Target sequence, a hypervirulence associated protein TUDOR domain-containing protein from leotiomyceta: MTEKNQPSSKQGEPIEEGDHVYTRIRGGRHEGDVERIVTTQDEAEEEGVKNPPKVIFTDQKGKRVAHNPGTLDITEEAEHGK

Starting binder sequence, a 120-residue nanobody: QVQLQESGGGLVQAGGSLRLSCAASGSTSNIFSMGWYRQAPGKQRELVAAITSGGSTRYANSVKGRFTISRDNAANTVYLQMNSLKPEDTAVYYCNVQTKLSENEFDNYWGQGTQVTVSS

In silico complex, binder last:
Amino acid sequence: MTEKNQPSSKQGEPIEEGDHVYTRIRGGRHEGDVERIVTTQDEAEEEGVKNPPKVIFTDQKGKRVAHNPGTLDITEEAEHGK
Amino acid sequence: QVQLQESGGGLVQAGGSLRLSCAASGSTSNIFSMGWYRQAPGKQRELVAAITSGGSTRYANSVKGRFTISRDNAANTVYLQMNSLKPEDTAVYYCNVQTKLSENEFDNYWGQGTQVTVSS
């Protein structure tokens, strides 16, 4: 088995692609569905970010953003009626 | 601020080839990444190939050896040569250009999408 960084949310939950995440920023928040998780330096360089691990998602304004996993909350608002 | 013009999609028989082109115009300074994503019906959009300003390339495993990405920096144009096409390559292909705003933030620009259909 290969040892890899296992990214966890601020609450300690594993973050997976497709999870809805958010974080607060000055003047609001970024939220979106996780598109990619980069855990190696090679992956980070491909995305133009530093200091993996990073969680990448597109926010509500269409910007692609990268955040440390430990600063994110997972919003598991599964649709019970859907 | 960045406009993208895609071309090259269409219908082709399995085993055939297509070449996609995407030209970026407008405010093209700070382009970091140019590439292609694709989305088949009922599936999530996935990376096909990307090339950075530094020349690093990345390919989805399913296309390695068959697809080649290249860019012409003077023309701000990215190309995807698609050889040995298979029905599983059928999708809408989107040009993607990312401009770097900061270490953690990029603007995304997307083409309108071009249909590639590979018949058996």

The site on the target comprises an acidic helical segment (Glu45 to Glu47), the following loop (Gly48 to Asn51), and strand residues including Arg36, Thr58 and the stretch from Gly62 to Ala66. The nanobody's CDR1 and CDR2 meet the helix, while CDR3 touches the loop and pairs its backbone with target Arg64 and Ala66. Numbering is sequential along each chain and follows no antibody scheme.

Each mutant is compared with the reference, the best design up to that point. All structures and binding effects are computed, and confirming them would take experiments.

## Mutant R58H

Binder Arg58, in CDR2, forms salt bridges with target Glu46 and Glu47 but lies near the like-charged Arg36. Replacing it with histidine is predicted to impair binding. No reliable pose emerges; the shorter, mostly neutral side chain probably cannot maintain the salt bridges.

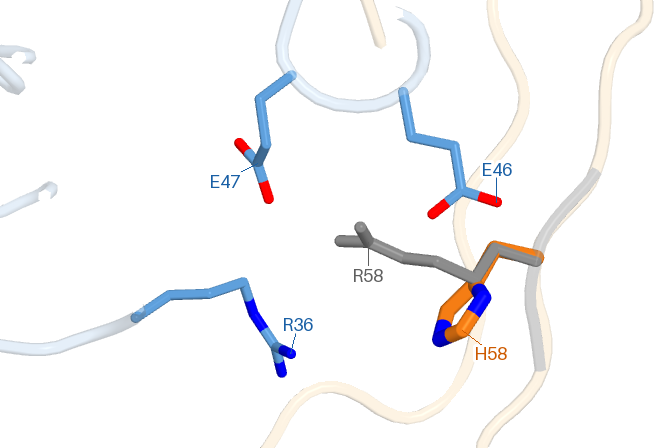
R58H overlaid on the reference pose, with the old side chain in gray, the new one in orange, and target Arg36, Glu46 and Glu47 in blue. Dashes in these pictures mark polar contacts in a single prediction; the text follows the consensus of the predictions, so the two can differ.

## Mutant E105D

E105D shortens a CDR3 side chain that rests against target Lys63, while keeping its negative charge. The modelled interface deteriorates. The mutant's placement is uncertain, but losing a methylene group may leave less surface for packing.

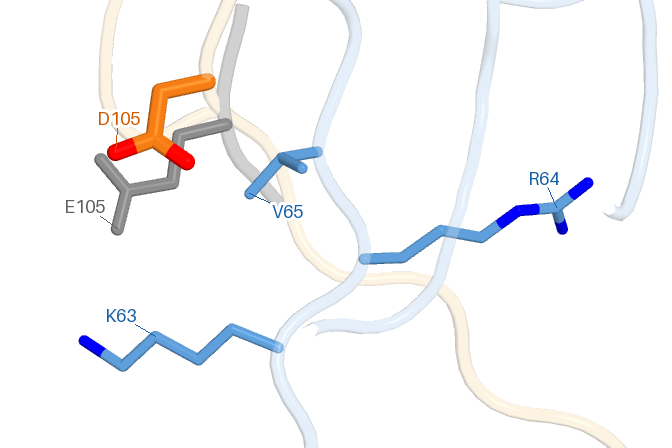
E105D with target Lys63, Arg64 and Val65.

## Mutant N108D

Binder Asn108, in CDR3, lies against target Arg64, and N108D turns its amide into a carboxylate. The mutation is computed to be unfavorable. Without a dependable pose, the contacts cannot explain why an opposite charge near the arginine fails to help.

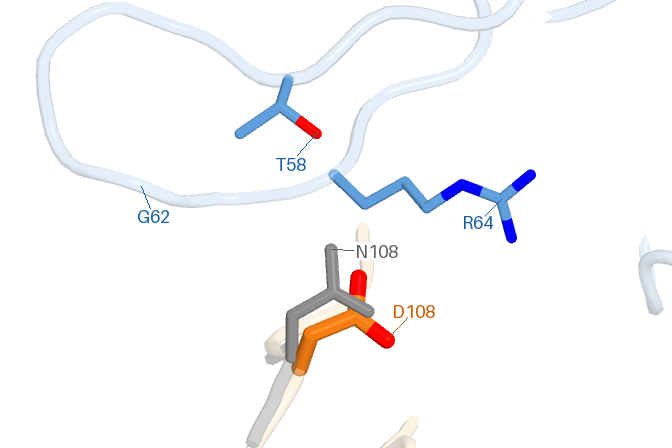
N108D with target Thr58, Gly62 and Arg64.

## Mutant F32R

The ring of binder Phe32, in CDR1, covers target Glu46, Glu47 and Gly48. With arginine in its place, the mutant comes out behind in the prediction. Its contacts are unresolved, but ring packing may matter more here than matching the acidic charge.

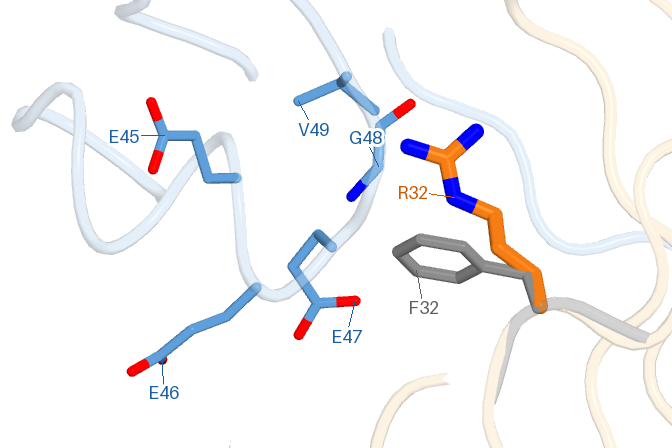
F32R overlaid on the reference pose, beside target Glu45 to Val49.

## Mutant K100L

Binder Lys100, in CDR3, donates a hydrogen bond to the backbone of target Gly48. Mutation to leucine is predicted to be damaging. The complex is not modelled with confidence, though leucine's lack of a side-chain donor is a likely cause.

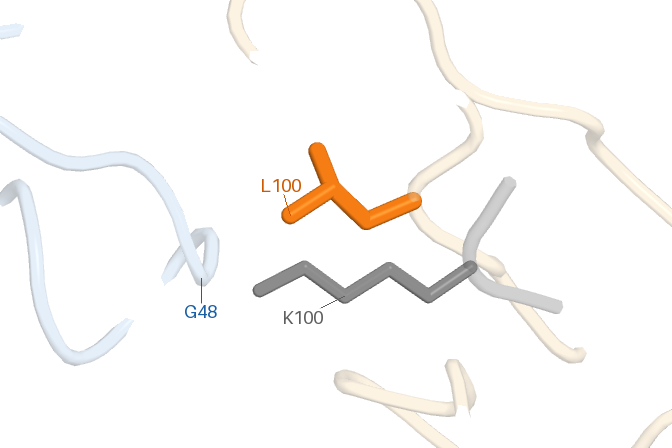
K100L with target Gly48.

## Mutant E105K

E105K reverses the charge of binder Glu105, which contacts target Lys63. The modelled interface improves, and this mutant becomes the reference. Lys105 packs against both Lys63 and Val65, while binder Thr52 and Asp107 gain packing with target Glu46 and Lys63, respectively. Together with the aspartate result, this suggests that a long aliphatic stem matters more than a charge opposite to that of Lys63.

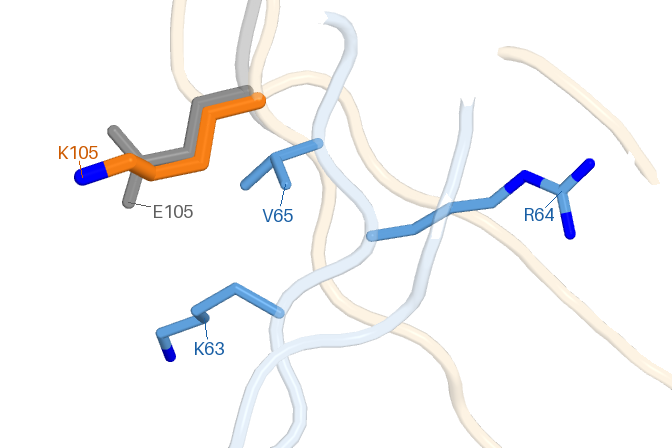
E105K with target Lys63, Arg64 and Val65.

## Mutant Q98L

In the new reference, binder Gln98 of CDR3 only grazes target Arg64. Exchanging it for leucine is computed to be favorable, and Q98L is carried forward. Leu98 packs against Arg64, plausibly because a nonpolar side chain suits the arginine's hydrocarbon stem. Elsewhere, binder Arg58 regains its salt bridge with target Glu46, and binder Thr52 loses its contact there.

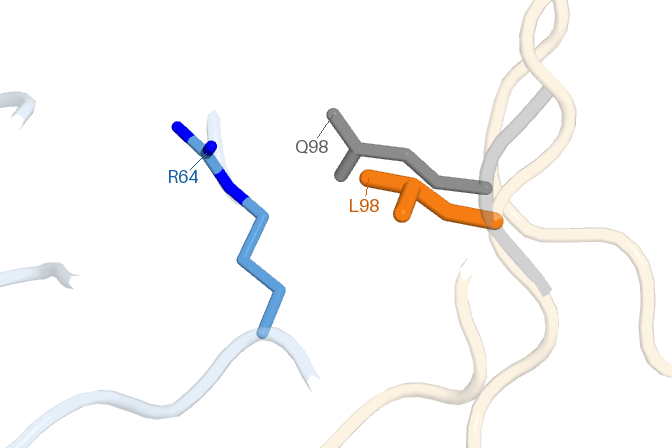
Q98L with target Arg64.

## Mutant L98E

L98E puts a carboxylate where binder Leu98 meets target Arg64. The mutant comes out far behind in the prediction. No trustworthy pose is available, but the cost of removing water from a charge at a packing position may outweigh any attraction to the arginine.

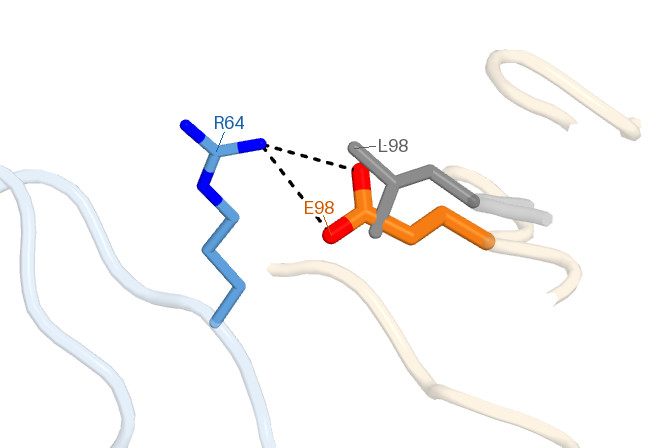
L98E with target Arg64.

## Mutant G54S

Binder Gly54, in CDR2, has no consistent contact with the target. Serine is predicted to be tolerated, with no clear gain, and the reference stands. Ser54 also finds no stable partner, which probably explains the neutral result.

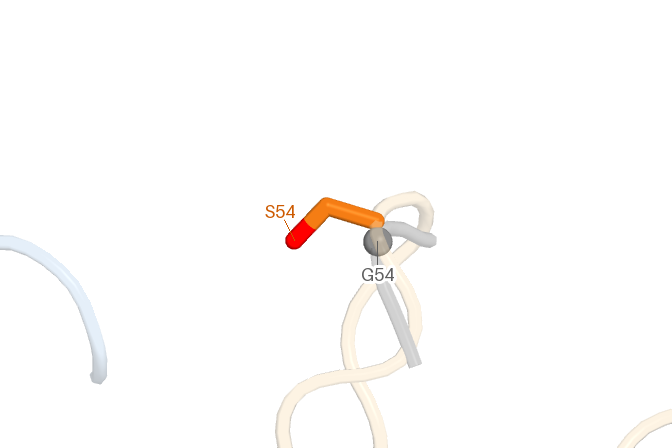
G54S, with no target residue near enough to be drawn.

## Mutant R58Y

R58Y substitutes an aromatic ring for binder Arg58, which now lies against target Arg36 while pairing with Glu46 and Glu47. The modelled interface deteriorates sharply. Tyr58 makes no lasting contact with the target. As with histidine, the likely cost is the loss of a long cationic side chain that reaches both glutamates.

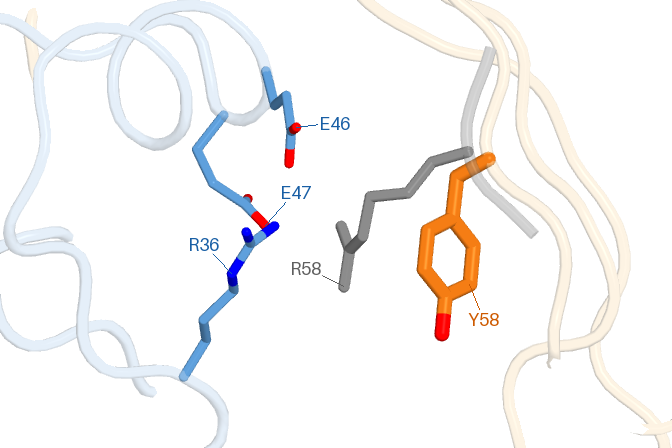
R58Y with target Arg36, Glu46 and Glu47.

## Mutant L101I

Binder Leu101, in CDR3, leans on target Lys63, and L101I moves its branch point. The mutant comes out about level in the prediction and is not retained. Ile101 keeps the contact, suggesting that either isomer supplies enough nonpolar surface.

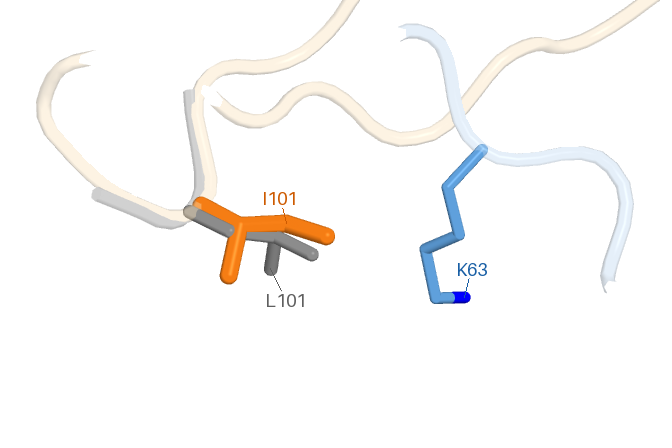
L101I with target Lys63.

## Mutant E103H

Binder Glu103, in CDR3, packs against Lys50 in the target loop. A histidine here is predicted to impair binding. His103 only brushes the lysine, so reduced packing and the loss of a complementary charge may both contribute.

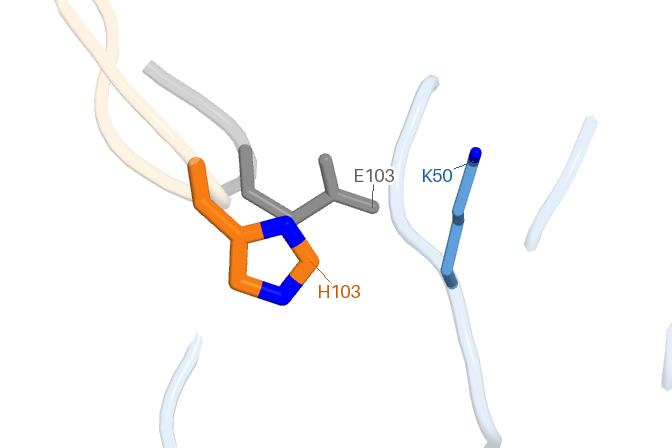
E103H with target Lys50.

## Mutant F106Y

Binder Phe106, in CDR3, nestles against target Gly48, Val49 and Arg64 and shares a backbone hydrogen bond with Arg64. Adding a hydroxyl through F106Y is computed to be unfavorable. Tyr106 keeps that bond and adds hydrogen bonds to the backbone of target Glu47 and Gly48, but loses the packing. Binder Arg58 also loses its salt bridge with Glu46, and binder Lys100 its bond to Gly48, suggesting that accommodating the hydroxyl disturbs neighboring interactions.

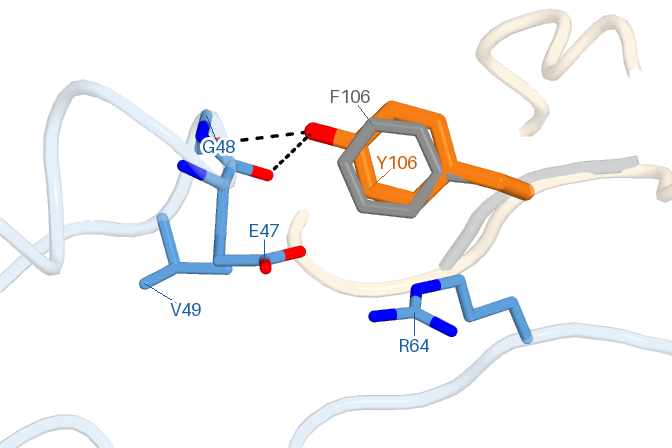
F106Y with target Glu47, Gly48, Val49 and Arg64.

## Mutant F106M

F106M replaces the ring lying against target Gly48, Val49 and Arg64 with a flexible nonpolar chain. This mutant falls behind the reference in the prediction. Met106 retains only the backbone bond with Arg64, so hydrophobicity alone appears insufficient without the ring's flat shape.

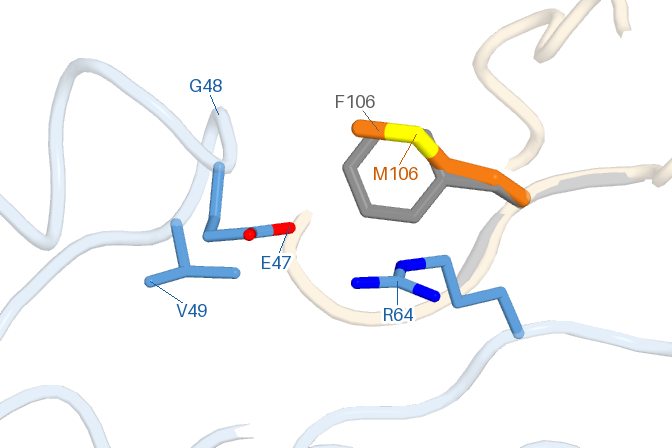
F106M with target Glu47, Gly48, Val49 and Arg64.

## Mutant F106Q

F106Q places an amide in the same space between the target loop and Arg64. It is predicted to be strongly damaging. Gln106 keeps the backbone pairing and bonds to the backbone of target Glu47, while binder Asn108 gains a hydrogen bond to target Thr58. These polar contacts apparently cannot compensate for the lost ring packing.

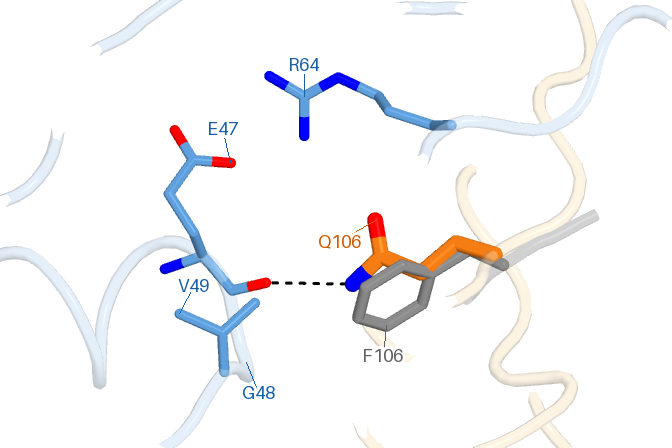
F106Q with target Glu47, Gly48, Val49 and Arg64.

## Mutant F32A

F32A trims the binder side chain covering target Glu46, Glu47 and Gly48 to a methyl group. The mutation is computed to be highly unfavorable. The pose is uncertain, but this result and F32R both point to a need for a broad ring at the end of the helix.

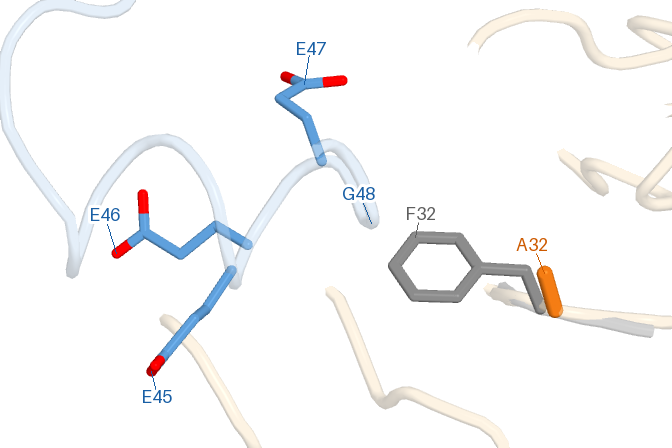
F32A with target Glu45 to Gly48.

## Mutant D107N

Binder Asp107, in CDR3, forms a salt bridge with target Lys63, and D107N removes its charge. The modelled interface fares about the same, and the reference keeps aspartate. Asn107 hydrogen-bonds to the same lysine, which seems an adequate substitute.

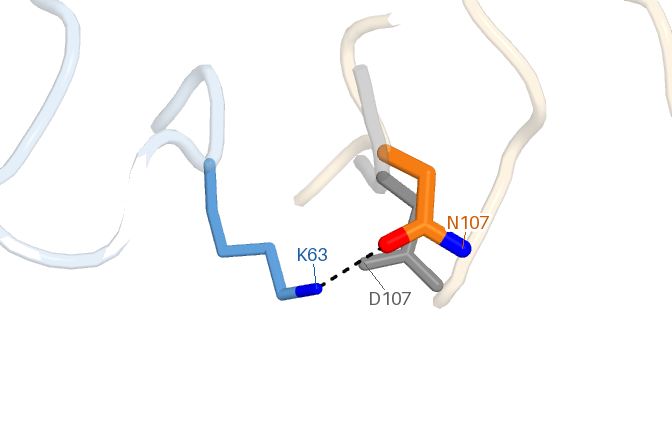
D107N with target Lys63.

## Mutant K100R

K100R exchanges the amine of binder Lys100, bonded to the backbone of target Gly48, for a guanidinium group. The mutation is predicted to improve binding and joins the reference. Arg100 bonds to the same backbone, so the contacts alone do not explain the gain; greater reach or better donor geometry may contribute.

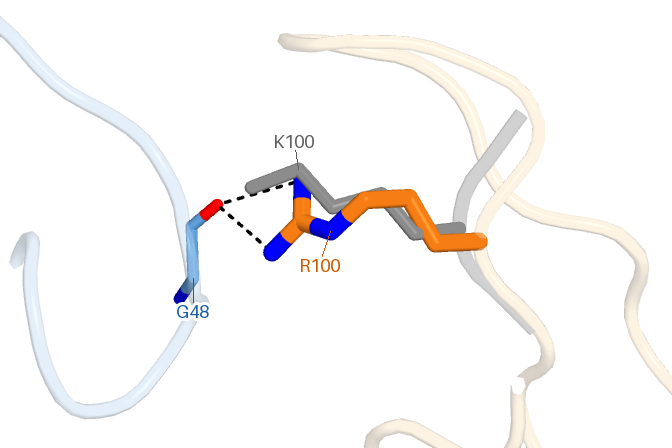
K100R with target Gly48.

## Final design and site preferences

The best design combines Q98L, K100R and E105K. It comes out far ahead of the starting nanobody in the prediction, with moderate confidence in the modelled interface.

Final sequence: QVQLQESGGGLVQAGGSLRLSCAASGSTSNIFSMGWYRQAPGKQRELVAAITSGGSTRYANSVKGRFTISRDNAANTVYLQMNSLKPEDTAVYYCNVLTRLSENKFDNYWGQGTQVTVSS

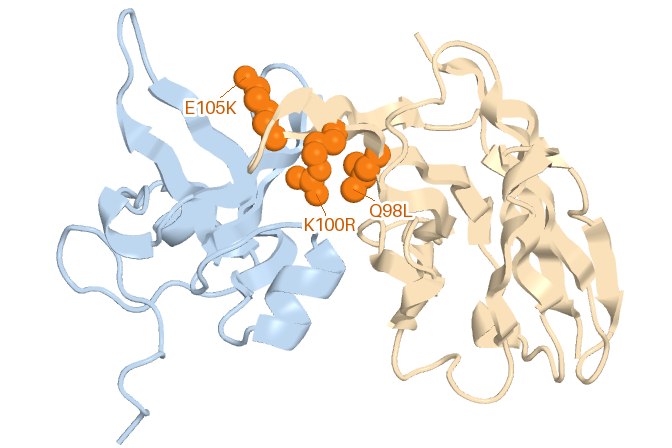
The whole final complex, with the target in pale blue, the binder in pale orange, and the Q98L, K100R and E105K side chains as orange spheres.

The predictions favor a binder with phenylalanines at positions 32 and 106, both packed near target Gly48, and an arginine at 58 that reaches target Glu46 and Glu47. Position 100 appears to need a hydrogen-bond donor for the Gly48 backbone, with arginine preferred over lysine. Along the target strand, where binder Asn104 and Phe106 supply backbone pairing, aliphatic packing is favored: leucine at 98 against Arg64, leucine or isoleucine at 101 against Lys63, and lysine at 105 against Lys63 and Val65. Glutamate is preferred over histidine at binder position 103, while 107 accepts aspartate or asparagine and 54 accepts glycine or serine.

The predictions argue against removing either phenyl ring, trading ring packing for polar contacts, or giving up the salt bridges of binder Arg58. They also discourage choosing residues by charge alone, since acids at binder positions 98 and 108 near target Arg64, and arginine at 32 near the acidic helix, are all computed to be unfavorable.